Designing a minibinder for an Azospirillum decarboxylase-like protein

How can a small helical protein cover a greasy surface while accommodating the charges around it? That was the problem posed by the carboxymuconolactone decarboxylase-like domain-containing protein of Azospirillum, whose site mixes methionines, alanines and aromatic rings with lysine, arginine and glutamate. All structures and outcomes here were computed, and none was measured in an experiment.

Target sequence: MTLRTRMRTMAFRLTVATGAPALYAAMYATTKAIRSSGLPAGLIHLVDLRVSQINGCAYCIDMHSKEARNEGQSDERIAALSGWERLDLFLPDERAAFAWAEVLTRNRHDRIDAAHREMQRHFGTEQIAALTVAVAQINAWNRVGIAQHVEGTAVGVAA

Starting binder, 79 residues: NDDDGDDGEFRREYRRFMRTGRRVLAALRRRGQTEPAKLAELLIEQASDSPSAMPMLKADMIIMLRQNGLDDLAELLIQ

Predicted starting complex, target first:
Amino acid sequence: MTLRTRMRTMAFRLTVATGAPALYAAMYATTKAIRSSGLPAGLIHLVDLRVSQINGCAYCIDMHSKEARNEGQSDERIAALSGWERLDLFLPDERAAFAWAEVLTRNRHDRIDAAHREMQRHFGTEQIAALTVAVAQINAWNRVGIAQHVEGTAVGVAA
Amino acid sequence: NDDDGDDGEFRREYRRFMRTGRRVLAALRRRGQTEPAKLAELLIEQASDSPSAMPMLKADMIIMLRQNGLDDLAELLIQ
Repeated sequence: MTLRTRMRTMAFRLTVATGAPALYAAMYATTKAIRSSGLPAGLIHLVDLRVSQINGCAYCIDMHSKEARNEGQSDERIAALSGWERLDLFLPDERAAFAWAEVLTRNRHDRIDAAHREMQRHFGTEQIAALTVAVAQINAWNRVGIAQHVEGTAVGVAA
Repeated sequence: NDDDGDDGEFRREYRRFMRTGRRVLAALRRRGQTEPAKLAELLIEQASDSPSAMPMLKADMIIMLRQNGLDDLAELLIQ
């Protein structure tokens, strides 16, 4: 196996940072505001990772896995995240957040009320609002990442 | 070396990017390259906040510099 495949993922269809720098800056300002919202950083990184897995953004998966690990998440929890509902490896508040993120990402309108009630058992109104914006934001970043990279230049992770 | 693992190599690459990126930003400012400097500053801030994003942010900075005819500065980042 050559490093060329792994390291040659820099073919871009477009680049948002250079093509629309003011819009890129606005997206990043929202990311900074989310980090200052009072949500636990570890939770945000796991939600970012889970949404990225659902959307199949290989760049985002690699980046958020490293961020989660850097914030102290174990390799076991990171590897288990895509199957979180079948395993008793995550806390009730984490499970509520993953369900909320999945419902919103997959547009499961039939599941929103139940997921919201579970969120209310673990989070206050301001935290629920912040996590909702965080989920929308990672979905937007996933679209940007997918749009920018030419097929076959990803790090090899599929949705 | 495989014994040190990829973590040590990444940390060296990250520190190199942060040092060289700051030199690029200073040069952009001295040359009056206001809009490239704004983007370079943002990308450096983002890399400081999220080191794992550094490879993508470095690529963005290199592309920006080349699109503005600043290939000499782009070469500093490639080294």

At the start, the binder's second helix lay along target A17, T18, Y24, A25 and Y28, forming salt bridges with K32 and R35. Its third helix reached target F12, A17, M63 and K66. Each variant was made from, and compared with, the best design so far, called the incumbent.

1. Binding to the target under Q46M+K58Q was predicted to improve. Binder Q46 had hydrogen-bonded to target Y24 and rested against Y24 and Y28; methionine gave up the bond but kept both rings. Binder K58 had no steady partner, whereas Q58 met target L3. A flexible nonpolar chain may suit the tyrosines, though either change could explain the gain. Both were carried forward.

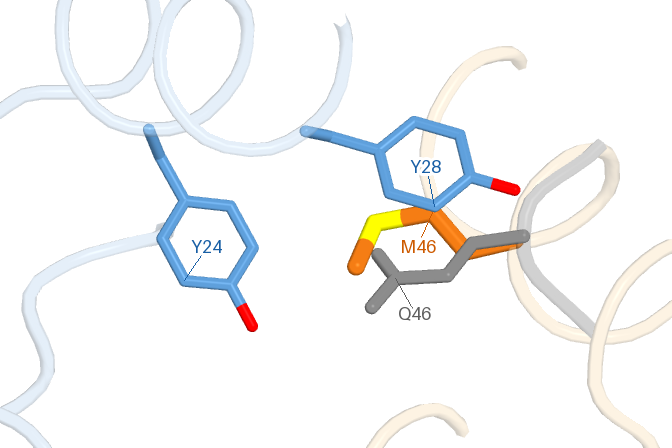
Q46M beside target Y24 and Y28, with the old side chain gray, the new one orange and target residues blue. The close-ups each come from a single predicted structure, whose polar contacts are dashed; the text follows the consensus of the predictions, so the two can differ.

2. For the E45M+A53K variant, predicted binding deteriorated sharply. Binder E45 had touched target Y28 and paired with K32, while A53 grazed target Y59 and M63. The variant could not be placed reliably, so its contacts are unknown. Losing a salt bridge and crowding a lysine against nonpolar groups are both plausible causes.

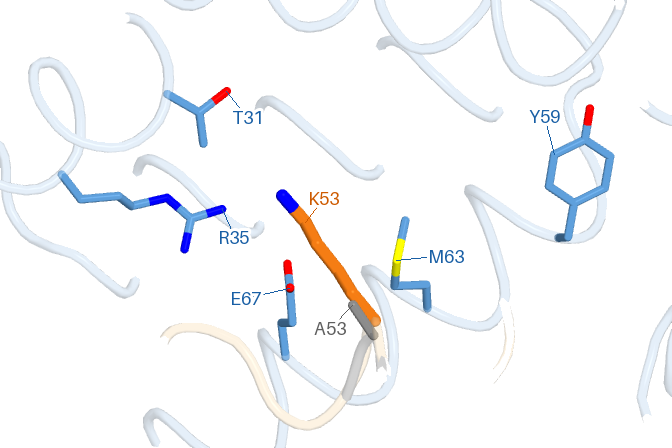
A53K with target R35, Y59, M63 and E67.

3. Following L42A+L77Q, the modelled complex was far less stable, again with no trustworthy pose. Binder L42 had covered target A25, which alanine would struggle to reach. L77 had no lasting target contact, but a polar replacement might have disturbed the binder's own fold.

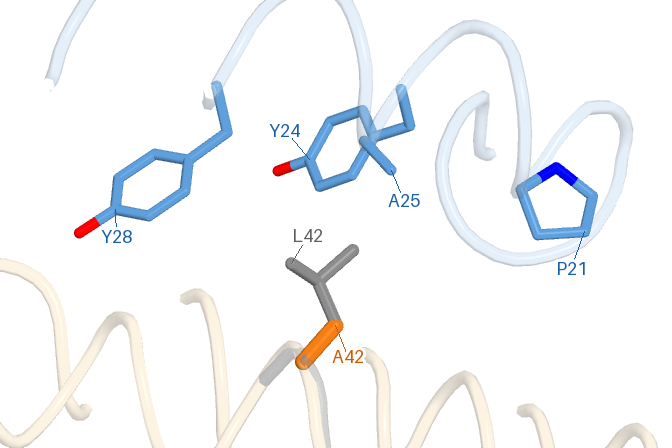
L42A, laid onto the earlier design's pose, near target Y24, A25 and Y28.

4. Under S50T, the interface was expected to become stronger. In the binder's loop, serine had hydrogen-bonded to target E67. Threonine bonded to target R35 instead and leaned on E67, while the backbone of binder S52 gained a bond to E67. Farther away, binder E9 bonded to the backbone of target L3. The extra methyl group may have helped the loop settle, and this variant became the incumbent.

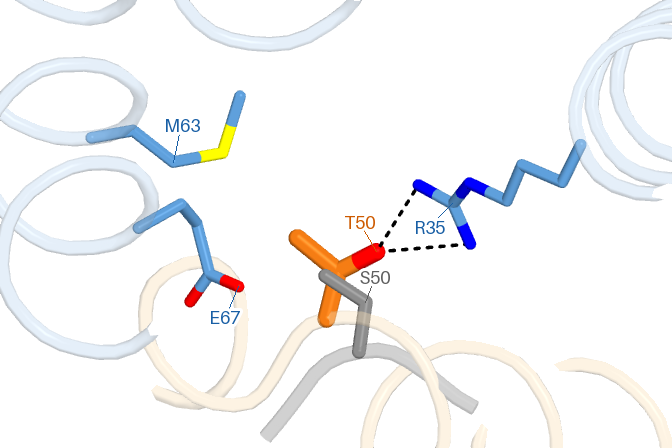
S50T with target R35, M63 and E67.

5. Binding under A53I+P55E was predicted to be severely impaired. Isoleucine pressed on target M63, which binder A53 had only brushed, and E55 traded proline's contact with target M7 for a salt bridge to K66. Yet binder F10, S52 and I78 lost contacts with target L3, E67 and R4, respectively. The local gains apparently came at the expense of the wider fit.

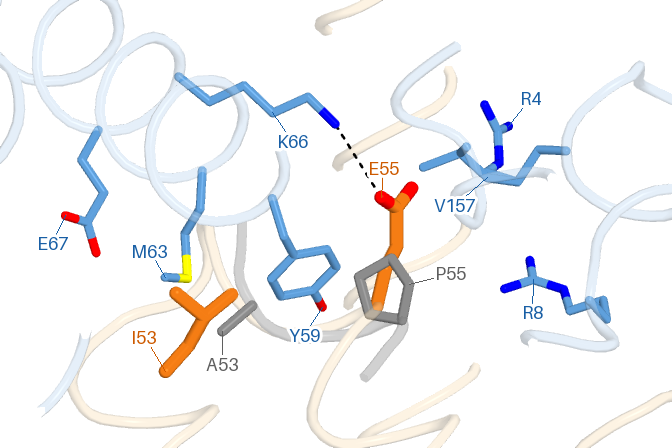
A53I+P55E with target Y59, M63, K66 and E67.

6. For the M46Y variant, modelled binding deteriorated greatly. Methionine had touched target Y24 and Y28; tyrosine left Y24, reached T31 and bonded to Y28 through the backbone. The binder shifted, gaining some contacts but losing several between its first helix and target L3 and R4. A rigid ring probably could not fit here without moving the rest.

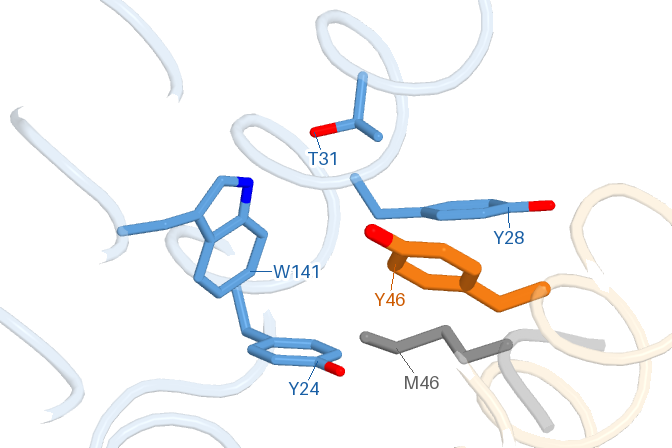
M46Y among target Y24, Y28, T31 and W141.

7. Following S52A+D60I, the complex was predicted to be much more stable. Binder A52 lost serine's side-chain bond to target E67 but kept the backbone bond and the packing against M63, K66 and E67. Binder I60 touched target A17, as aspartate had. With no new partners to explain the gain, one inference is that isoleucine avoided the cost of stripping water from a charge beside a methyl group. Alanine also favors helices, so the credit cannot be assigned. The pair joined the incumbent.

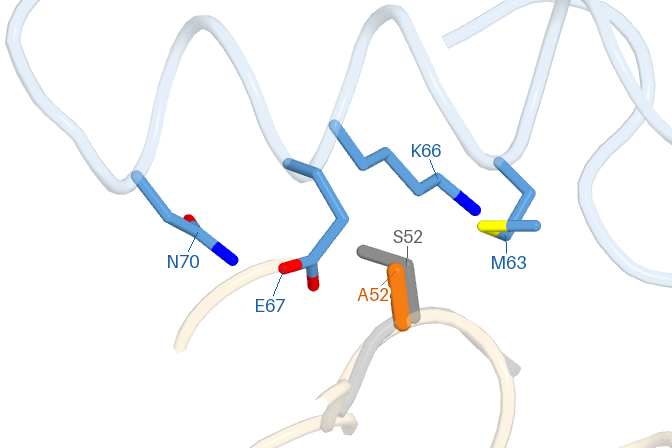
S52A beside target M63, K66 and E67.

8. Under E13W+L39F, the computed interface became far weaker. Binder W13 retained target L3 but gave up glutamate's salt bridge to R4, and binder E9 and F10 lost contacts with the same end of the target. F39 kept leucine's partners, target A17 and T18, and added P21. Either bulky ring might have been responsible.

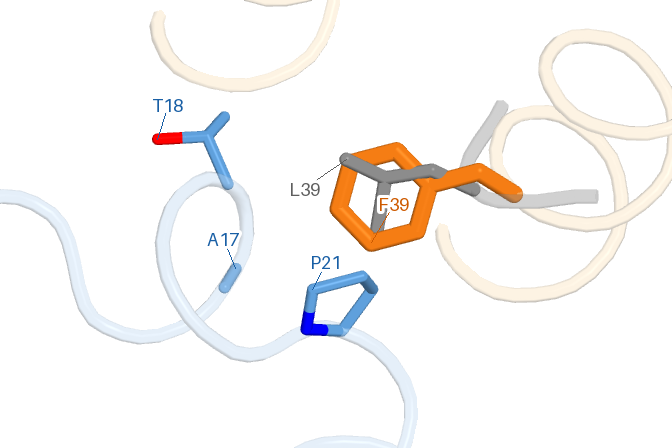
L39F near target A17, T18 and P21.

9. Predicted binding under E9Q+L42R was heavily impaired. Binder E9 had touched target T2 and L3 and bonded to the L3 backbone; glutamine held neither, and the salt bridge from binder E13 to target R4 vanished too. Binder R42 kept target A25 but lost Y28. Neutralizing a good hydrogen-bond acceptor and putting a charge on a nonpolar patch could each have contributed.

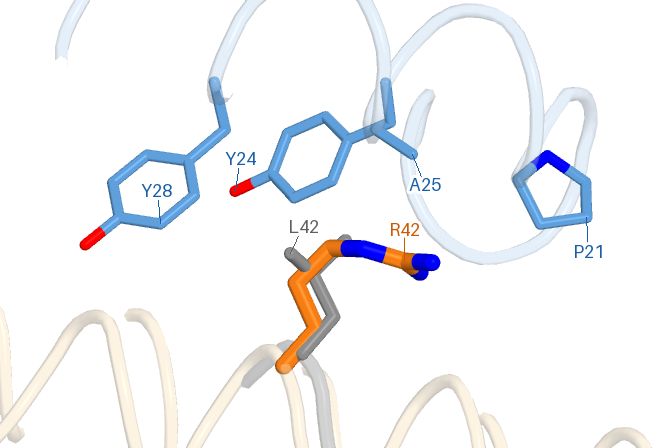
L42R facing target Y24, A25 and Y28.

10. For the E45P+M56T variant, binding probably deteriorated, according to the prediction. Binder P45 lost the salt bridge to target K32 and scarcely reached Y28, and proline tends to strain a helix. Binder T56 kept target F12 and Y59, exchanged M10 for H149, and hydrogen-bonded to Y59. Those additions evidently did not make up for the losses.

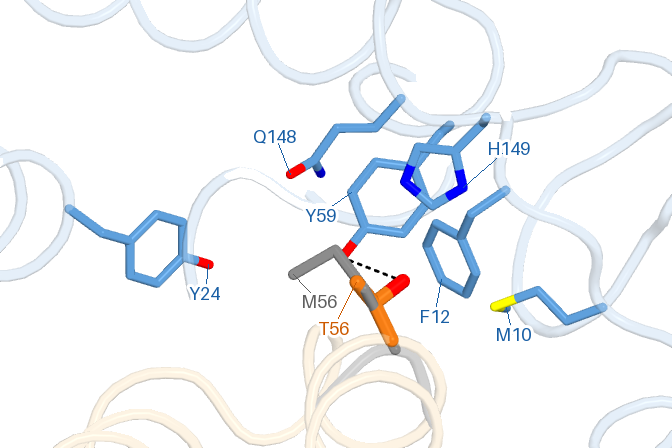
M56T among target M10, F12, Y59 and H149.

11. Following L43D, the modelled complex was much less stable. Binder L43 had only skimmed target Y24, and aspartate found no steady partner. Meanwhile binder L39 slipped from target A17 and T18 to P21. The leucine may have supported the helix's position, a role poorly suited to a short, charged side chain.

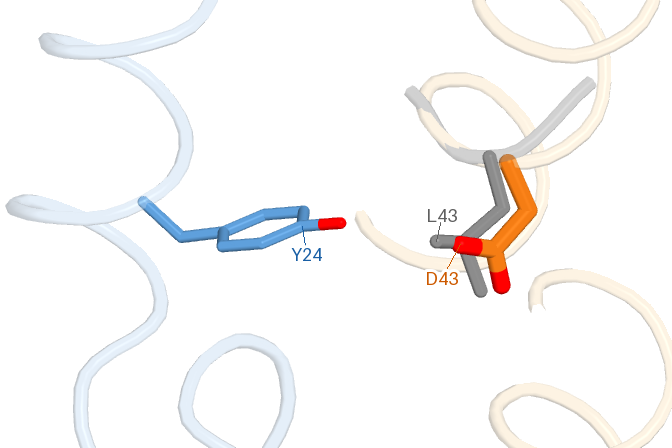
L43D near target Y24.

12. Under T50M, the predicted interface was neither clearly stronger nor weaker. Binder M50 lay against target R35, replacing threonine's hydrogen bond to it and contact with E67. Arginine has a hydrocarbon stem, so nonpolar packing may have compensated. The incumbent kept T50.

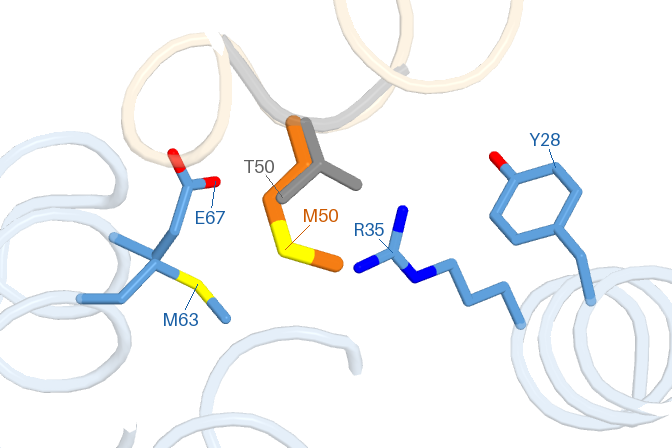
T50M with target R35, M63 and E67.

13. Binding under P51L+A52P was predicted to be roughly preserved. Binder L51 lost proline's faint contact with target E67. Binder P52 still fitted against target M63, K66 and E67 but, having no amide hydrogen, lost the backbone bond. That bond seemed dispensable in this combination, and neither change was adopted.

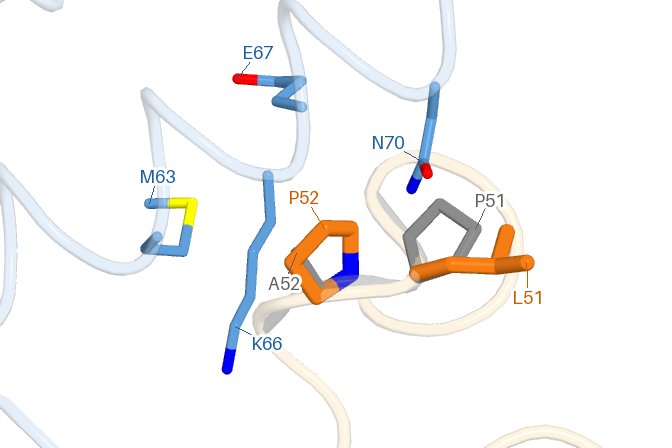
P51L+A52P beside target M63, K66 and E67.

14. For the R16K+D49N variant, modelled binding persisted about unchanged. Binder K16 left a positive charge near target R4, just as arginine had. Binder N49 retained aspartate's hydrogen bond to target Y28, lost its packing on the ring and added a backbone bond to R35. Position 49 apparently did not need a charge, but the incumbent stayed.

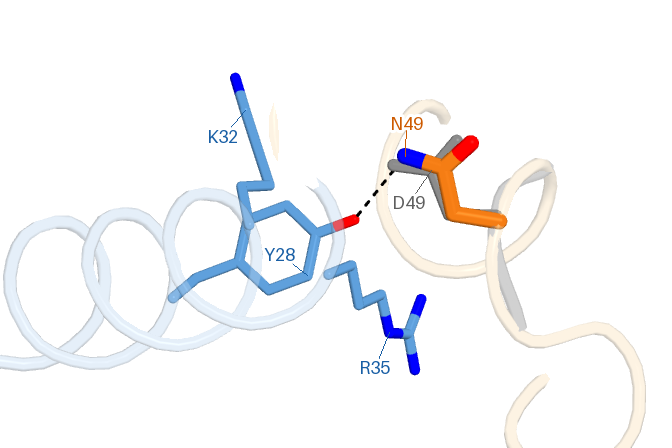
D49N with target Y28, K32 and R35.

15. Following T50L, the computed complex was about equally stable. Binder L50 touched both target R35 and E67 without threonine's hydrogen bond. Like the methionine variant, it suggested that packing could substitute for that bond. Threonine was retained.

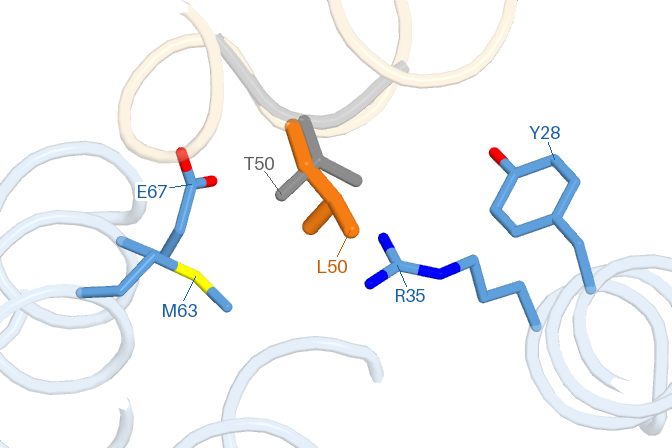
T50L with target R35, M63 and E67.

16. Under P55H, the interface was expected to become weaker. Binder P55 had sat against target M7, whereas histidine made only a glancing contact with M10. Binder E9 also lost its hold on target T2 and L3. Both replacements tried here abandoned M7, suggesting that the compact proline helped seat this end of the target.

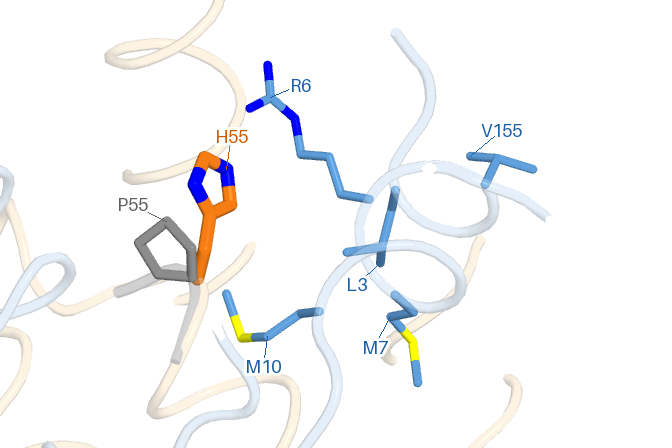
P55H near target L3, M7 and M10.

17. Binding under L39F alone was predicted to be strongly impaired. As before, binder F39 kept target A17 and T18 and added P21, so the contacts do not explain the drop. The change was damaging even without E13W, which leaves that tryptophan's own effect unresolved.

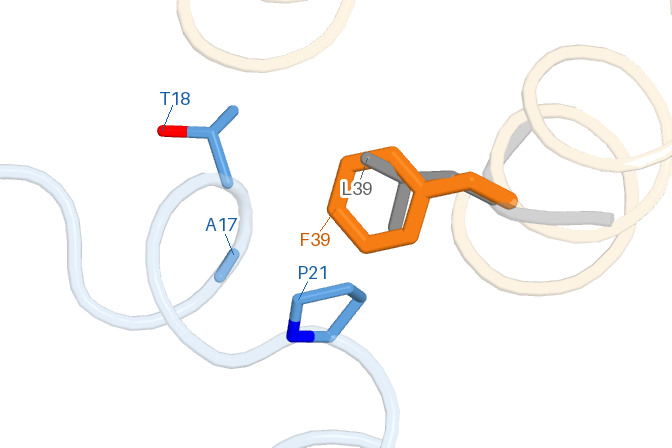
L39F alone, near target A17, T18 and P21.

18. For the E9L+M46W variant, predicted binding deteriorated. Binder L9 still touched target L3 but lost T2 and the bond to the L3 backbone. Binder W46 kept target Y24 and Y28, reached W141 and added a backbone bond to Y28, while binder F10 and L39 lost target L3 and T18, respectively. As with tyrosine, a ring at 46 coincided with losses elsewhere, although E9L may share the blame.

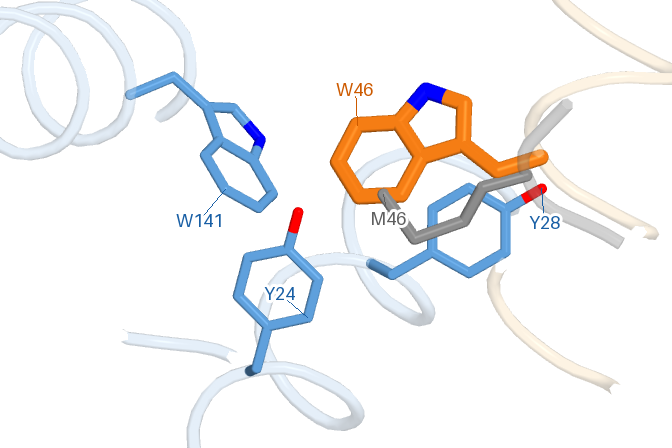
M46W among target Y24, Y28 and W141.

The best design overall was variant 7, carrying Q46M+S50T+S52A+K58Q+D60I. It was predicted to bind far better than the starting design, with a confidently modelled interface.

Final binder: NDDDGDDGEFRREYRRFMRTGRRVLAALRRRGQTEPAKLAELLIEMASDTPAAMPMLQAIMIIMLRQNGLDDLAELLIQ

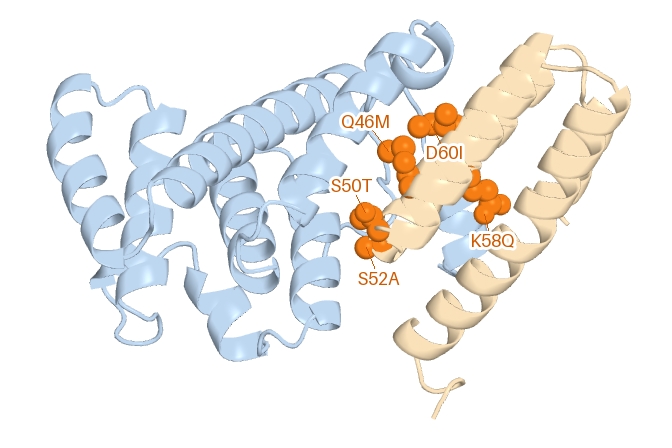
The whole final complex, with the target pale blue, the binder pale orange and side chains that differ from the start as orange spheres.

For this target, the predictions favor nonpolar side chains of modest size across the greasy surface. On the binder's second helix, that means leucine at 39 against target A17 and T18, leucine at 42 against A25 and Y28, a supporting leucine at 43, and flexible methionine at 46 against Y24 and Y28. On the third, they favor small residues at 52 and 53 near target M63, proline at 55 on M7, and isoleucine at 60 on A17. Binder M56, A59 and I63 cover target F12. Several of these preferences rest on paired changes, and 59 and 63 were never varied.

Around that surface, the predictions favor keeping binder glutamates at 9, 13 and 45, facing the target's L3 backbone, R4 and K32, though none was changed alone. Position 49 accepts aspartate or asparagine as a partner for target Y28, and position 50 takes threonine, methionine or leucine beside R35. The clearest things to avoid are phenylalanine at 39, aspartate at 43, tyrosine at 46 and histidine at 55. Extra local contacts were no guarantee of better predicted binding, and often came with a loosened hold on target L3 and R4.